# Substitutions in a minibinder against a CsoR family regulator

The target is a CsoR family transcriptional regulator from the Terrabacteria group.

Target sequence: MQNCTNCHDCSRKKQRTEEEKKKITKRLNIIEGQIKGIRQMIDNERYCADILIQISAIDKSLKSLGTELLKEHLSSCVVEDIKNDKLEVIDEVVALFERMNR

Starting minibinder sequence: SSSRELKEEALEVLEDVIEKLDKLEEEEEDEPEEAEEADEEDEEIQREAQKDFDAMKELIKRNQ

All structures and outcomes here are computed predictions, not laboratory measurements.

1. The first mutant is K7V/L21S/F53Y. In the starting binder, Lys7 touches target Ile82, Lys83 and Asp85, Leu21 lies against target Thr67, Leu70 and Lys71, and Phe53 sits among target Leu74, Val93, Val94 and Phe97. By the model, this mutant is less likely to bind than the start. It has no reliable bound structure, but serine plausibly gives up nonpolar packing while tyrosine brings a hydroxyl into a greasy patch.

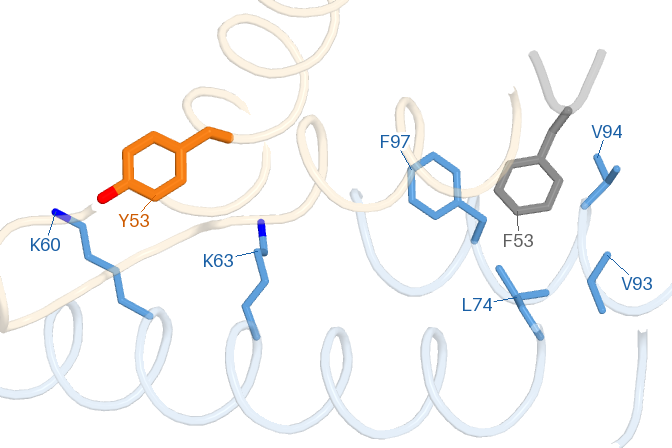
F53Y overlaid on the earlier pose near target Leu74, Val93, Val94 and Phe97, with the old side chain gray, the new one orange and target residues blue. Dashes in these pictures mark polar contacts in a single prediction; the discussion ignores those that don't recur across predictions.

2. E28Y/A49E/K61R changes both binder helices. Glu28, in the first, forms a salt bridge with target Arg27 and a hydrogen bond with target Ser64. In the second, Ala49 touches target Phe97 and Lys61 has no lasting partner. The set is predicted to destabilize the complex. The new contacts are uncertain, though a lost salt bridge and a carboxylate beside an aromatic ring are both possible costs.

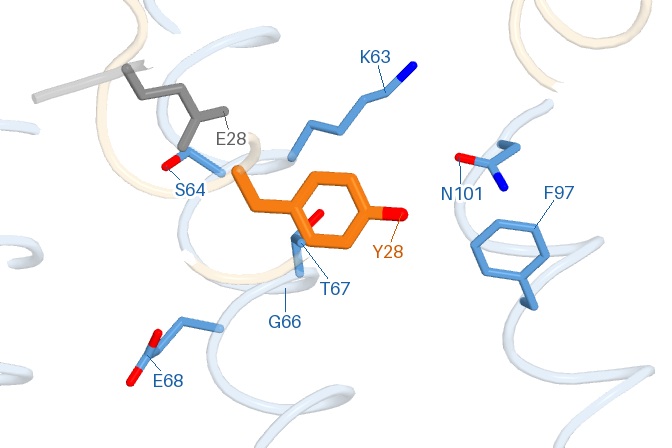
E28Y overlaid on the earlier pose, near target Lys63, Ser64 and Thr67.

3. In Q50E/F53Q/K61R, the substitution at binder Lys61 returns alongside changes to Gln50 and Phe53, which both rest on target Phe97. The model rates this mutant less likely to bind and cannot place it with confidence. Glutamine is probably a poor replacement for a large ring among nonpolar side chains, although its effect is not isolated.

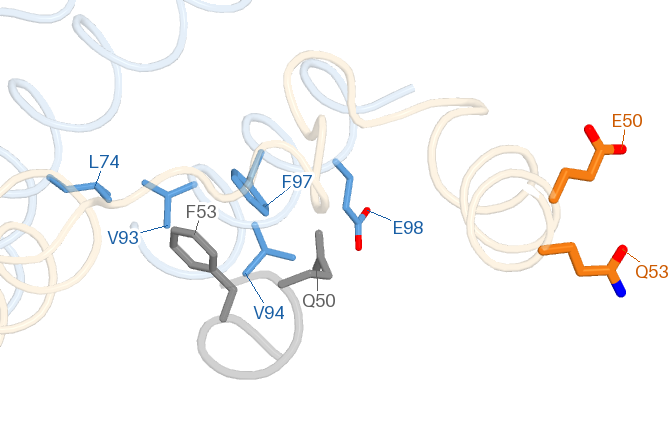
F53Q and Q50E superposed on the earlier pose, with target Val93, Val94, Phe97 and Glu98.

4. Next comes K7F/I18S/I60L. Binder Lys7 hydrogen-bonds to the backbone of target Lys83, Ile18 meets target Lys71, Leu74 and Ser75, and Ile60 meets target Leu87 and Ile90. Destabilization is predicted, so the start remains the best design so far. No dependable pose emerges, but a small polar serine would be expected to leave much of the surface under binder Ile18 uncovered.

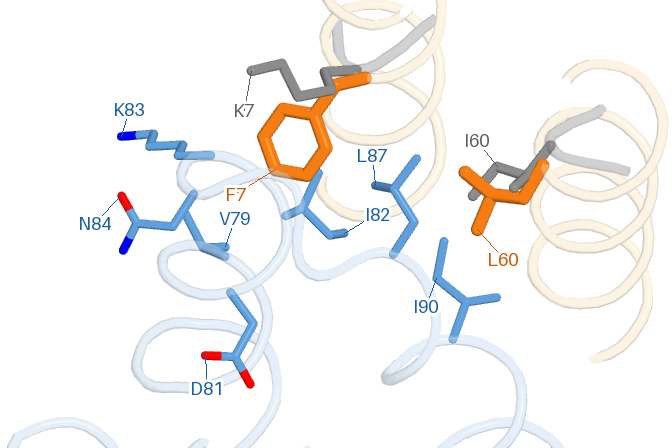
K7F and I60L laid onto the earlier pose, with target Ile82, Lys83, Leu87 and Ile90.

5. A10L/A49I/Q50R replaces binder Ala10, which only grazes target Ile82 and Ile90, and binder Ala49 and Gln50, both against target Phe97. This mutant is predicted to stabilize the complex greatly and becomes the best design so far. Leu10 reaches target Ile82 and Leu87, Ile49 and Arg50 stay on target Phe97, and Arg50 adds a salt bridge to target Glu98. Elsewhere, binder Gln46 meets target Phe97, binder Phe53 leaves target Leu74, and binder Asp54 no longer sits near the like charge of target Glu98. Fuller nonpolar packing and better charge pairing may both contribute.

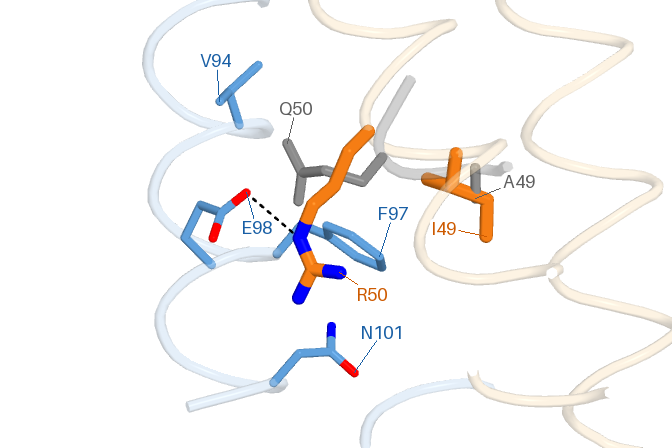
Q50R and A49I with target Val94, Phe97, Glu98 and Asn101.

6. S3R/D22A/K57Q is made on that design. Binder Ser3 hydrogen-bonds to target Asp85, Asp22 pairs with target Lys71, and Lys57 leans on target Val94. The result is more likely to bind, by the model, and all three substitutions are carried forward. Arg3 forms a salt bridge with target Asp85 and touches target Leu87, while Gln57 keeps the valine contact and hydrogen-bonds to target Asp91. These gains appear to outweigh the salt bridge lost at Ala22, which now just brushes the lysine.

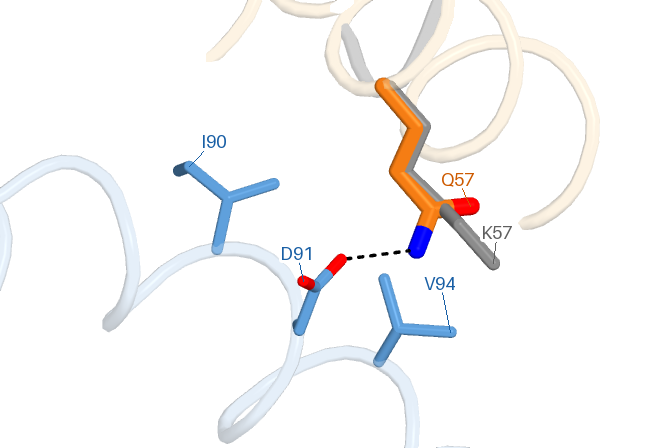
K57Q with target Ile90, Asp91 and Val94.

7. E25A/E26A/E31A removes three binder carboxylates. Glu25 touches target Thr67 and pairs with target Lys71, but also lies against the negative target Glu68, hydrogen-bonding to its backbone. The other two have no regular contact. Predicted stability is about unchanged, and the mutant is not kept. Ala25 still touches the threonine and makes a backbone hydrogen bond to target Ser64. Losing an attraction and a repulsion together may roughly cancel out.

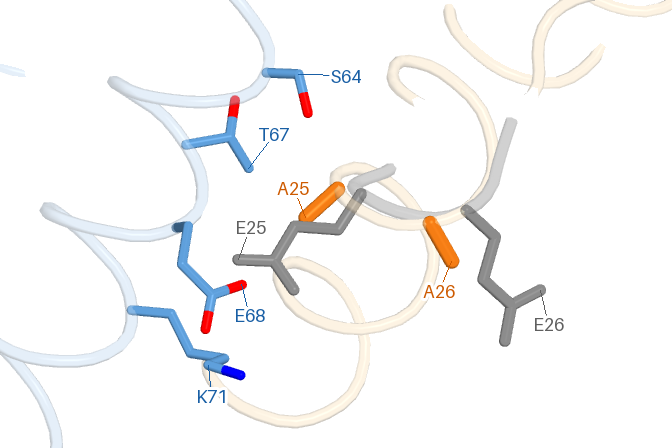
E25A and E26A with target Ser64, Thr67, Glu68 and Lys71.

8. K7I/D39Q/R50T alters binder Lys7, which contacts target Ile82 and Lys83 and forms a salt bridge with target Asp85. In the best design so far, binder Asp39 has no steady partner and Arg50 only skims target Phe97. The model finds this mutant about as likely to bind, and it is set aside. Ile7 lies against target Ile82 and Asp85, binder Leu10 gains target Ile90, and Gln39 and Thr50 engage as little as their predecessors. Nonpolar packing may make up for the lysine's polar bonds.

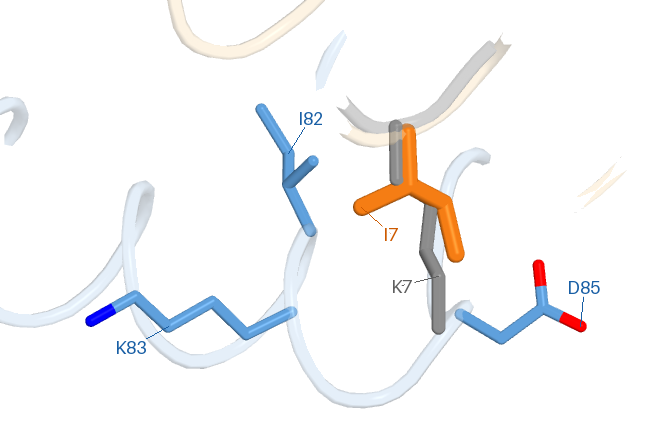
K7I with target Ile82, Lys83 and Asp85.

9. L11F/L14R/R50E changes the lightly engaged binder Arg50 and two leucines of the first helix. Leu11 covers target Val79, Ile82 and Lys83, and Leu14 covers target Leu74, Val78 and Val79. A large destabilization is predicted, with no trustworthy bound arrangement. Burying arginine's charge in a wholly nonpolar patch is a likely cause, though the bulkier phenylalanine and a glutamate near target Glu98 could add to it.

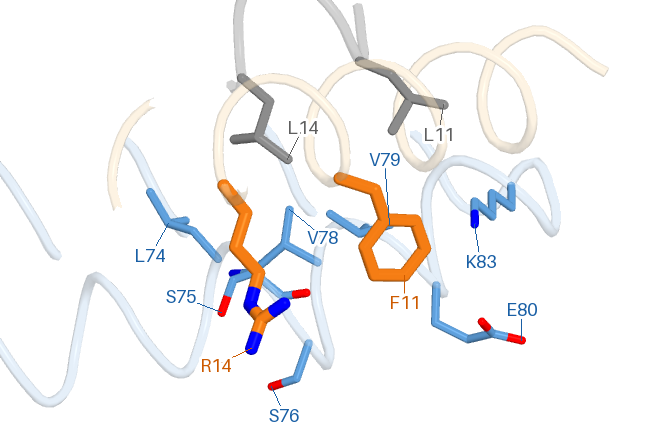
L14R and L11F overlaid on the earlier pose, with target Leu74, Val78, Val79 and Lys83.

10. R3H/L11I/Q57K revisits binder Arg3, on target Asp85 and Leu87; Leu11, on target Val79, Ile82 and Lys83; and Gln57, on target Asp91 and Val94. By the model, binding becomes less likely. His3 holds the aspartate by a hydrogen bond instead of a salt bridge, Ile11 loses target Val79, and Lys57 hardly reaches either of its partners. Binder Lys7 also stops packing against target Asp85, while Gln46 gains packing against target Asn101. Several small losses seem to add up, even though each substitution looks mild.

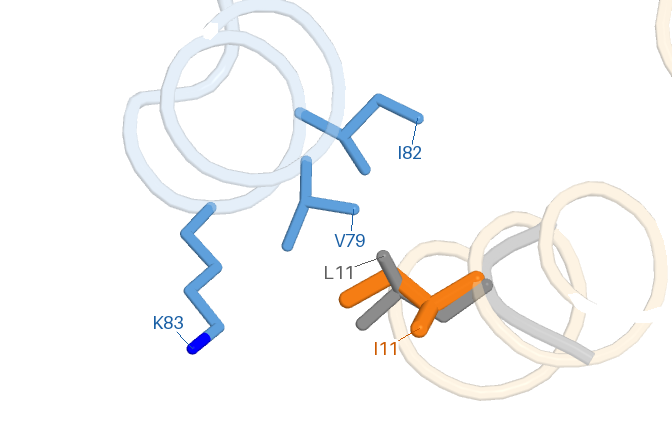
L11I with target Val79, Ile82 and Lys83.

11. In R3Y/L14P/E25A, the binder residues replaced are Arg3, paired with target Asp85; Leu14, set against target Leu74, Val78 and Val79; and Glu25, beside target Glu68 and Lys71. The mutant is far less likely to bind, by the model, and its contacts cannot be assigned. E25A was tolerated in mutant 7, so suspicion falls on the others. Proline in particular lacks the backbone NH that a helix needs, and here it also removes a well-packed leucine.

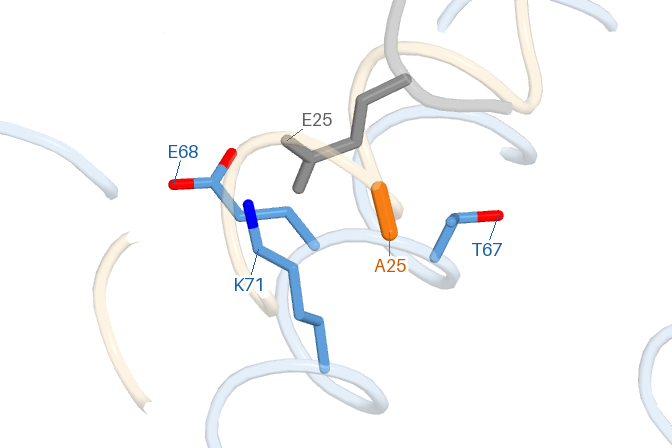
E25A superposed on the earlier pose, with target Thr67, Glu68 and Lys71.

12. E25A/E28Q/Q46I again takes binder Glu25 away from target Glu68 and Lys71. At this stage binder Glu28 has no persistent contact, and Gln46 hydrogen-bonds to target Asn101. The combination is predicted to stabilize the complex and becomes the best design so far. Ala25 makes the same contacts as in mutant 7, Gln28 lies along target Lys63 and Ser64 and hydrogen-bonds to target Thr67, and Ile46 rests on target Phe97 and Asn101. Binder Leu21 also reaches target Phe97, and binder Glu29 hydrogen-bonds to target Ser64. Since mutant 7 showed no gain, the benefit probably involves Gln28, Ile46 or both.

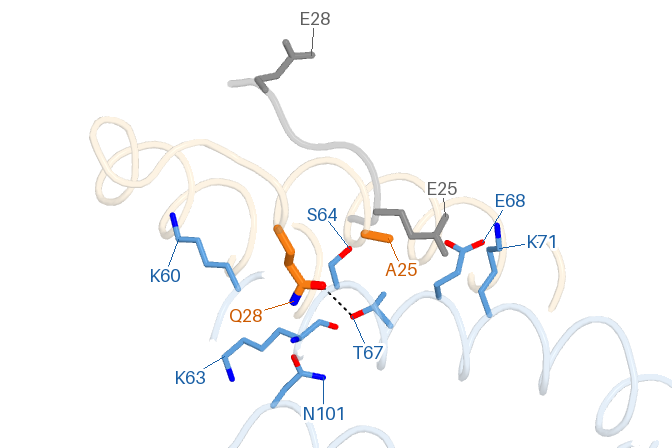
E25A and E28Q with target Lys63, Ser64, Thr67, Glu68 and Lys71.

13. L11G/P32A/I46L affects binder Leu11, on target Val79, Ile82 and Lys83; Pro32, a loop residue with no stable contact; and Ile46, on target Phe97 and Asn101. The prediction is a strongly destabilized complex with no well-defined pose. Glycine is the likeliest cause, because it removes the whole side chain and tends to loosen helices, but the other substitutions cannot be excluded.

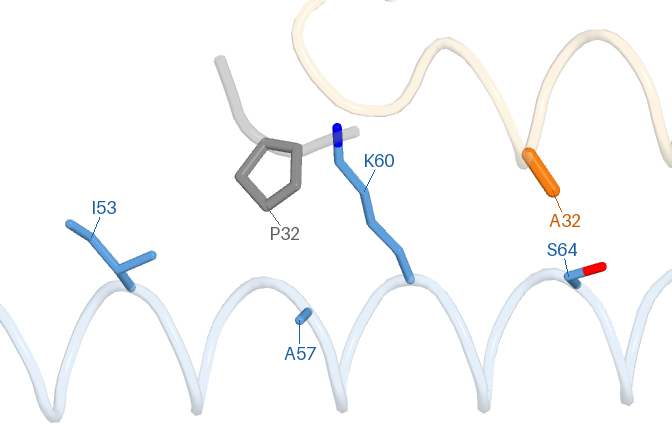
P32A laid onto the earlier pose, with target Ile53, Ala57, Lys60 and Ser64.

14. The next mutant is L21E/E29T/R50E. Binder Leu21 is now surrounded by target Thr67, Leu70, Lys71, Leu74 and Phe97. Binder Glu29 bonds with target Arg27 and Ser64, and Arg50 again pairs with target Glu98. The model makes this mutant much less likely to bind and offers no reliable placement. Presumably Glu21 is costly to bury, and the other changes break salt bridges, with Glu50 left facing a like charge.

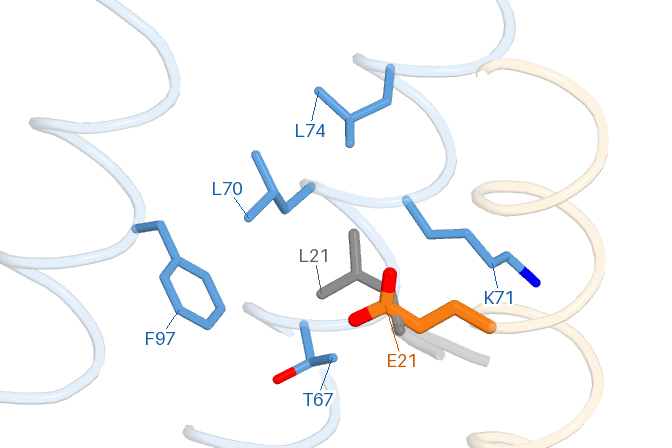
L21E overlaid on the earlier pose, among target Thr67, Leu70, Lys71, Leu74 and Phe97.

15. S2P/E29Y/P32A changes binder Glu29, the partner of target Arg27 and Ser64, and binder Ser2 and Pro32, neither of which consistently touches the target. Together they are predicted to destabilize the complex. Tyr29 makes only a backbone hydrogen bond to target Ser64, Ala32 settles against target Lys60 and Ser61, and Pro2 gains no contact. The new loop packing may be too little to repay the lost salt bridge.

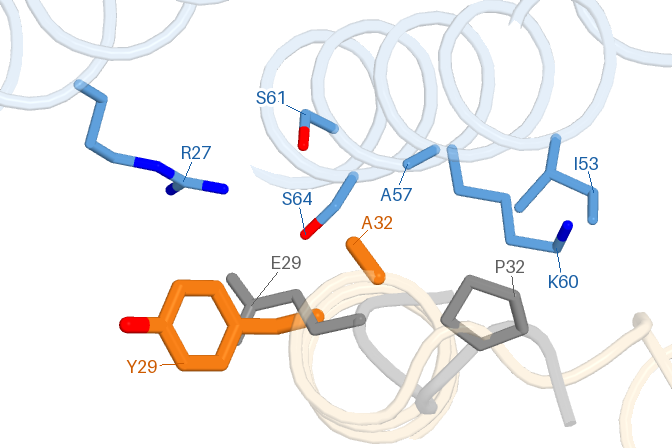
E29Y and P32A with target Arg27, Lys60, Ser61 and Ser64.

16. L6A/I18R/L24I lies within the binder's first helix, where Leu6 grazes target Leu87, Ile18 contacts target Lys71, Leu74 and Ser75, and Leu24 meets target Thr67. This mutant is less likely to bind, by the model. Ala6 makes no lasting contact, Ile24 keeps the threonine, and Arg18 loses target Leu74. Binder Ala25 and Glu29 also lose their hydrogen bonds to target Ser64, and Gln57 slips off target Val94. Arginine beside the positive target Lys71 may shift how the helix sits.

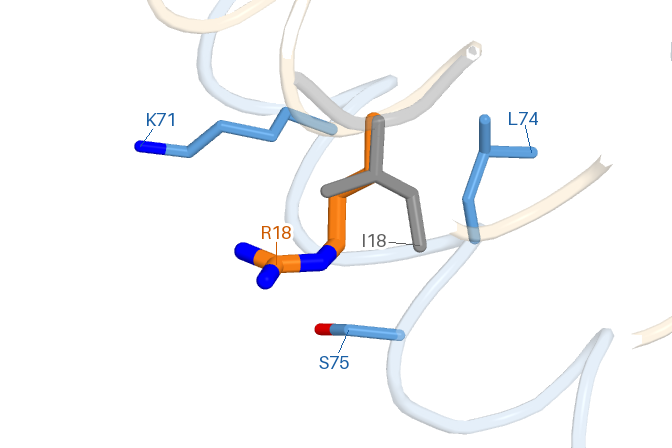
I18R with target Lys71, Leu74 and Ser75.

The best design overall is mutant 12, which carries S3R/A10L/D22A/E25A/E28Q/Q46I/A49I/Q50R/K57Q. By the model, it is far more likely to bind than the start, and its interface is predicted with confidence.

Final sequence: SSRRELKEELLEVLEDVIEKLAKLAEEQEDEPEEAEEADEEDEEIIREIRKDFDAMQELIKRNQ

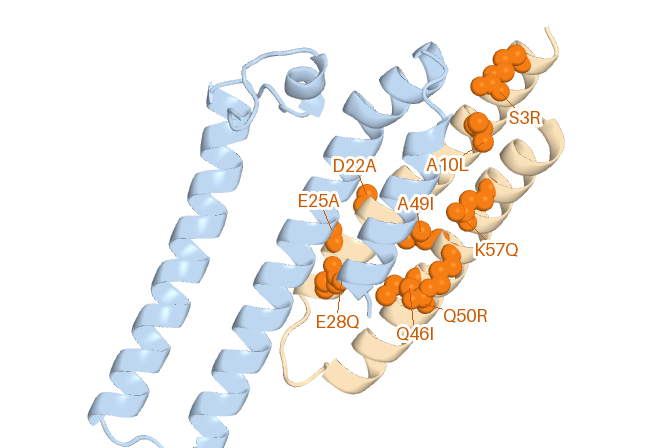
The whole final complex, with the target pale blue, the binder pale orange and side chains that differ from the start as orange spheres.

For this target, the predictions favor a broad nonpolar face spread over two helices. On the binder's first helix, Leu10, Leu11, Leu14, Val17, Ile18 and Leu21 cover target Leu70, Leu74, Val78, Val79, Ile82 and Leu87. On the second, Ile46, Ile49 and Phe53 gather around target Phe97, while Met56 and Ile60 meet target Ile90.

At the edges, the predictions favor complementary polar groups: binder Arg3 for target Asp85, Glu29 for target Arg27, Gln28 for target Thr67 and Gln57 for target Asp91. Binder Arg50 suits target Glu98, although a mutant with Thr50 and Ile7 fares about equally well.

The predictions disfavor mutants that put charged, small polar or helix-breaking residues at binder positions 11, 14, 18 or 21, more polar residues at 53, or glutamate at 49 or 50. Because substitutions always came in groups, each of these preferences is an inference.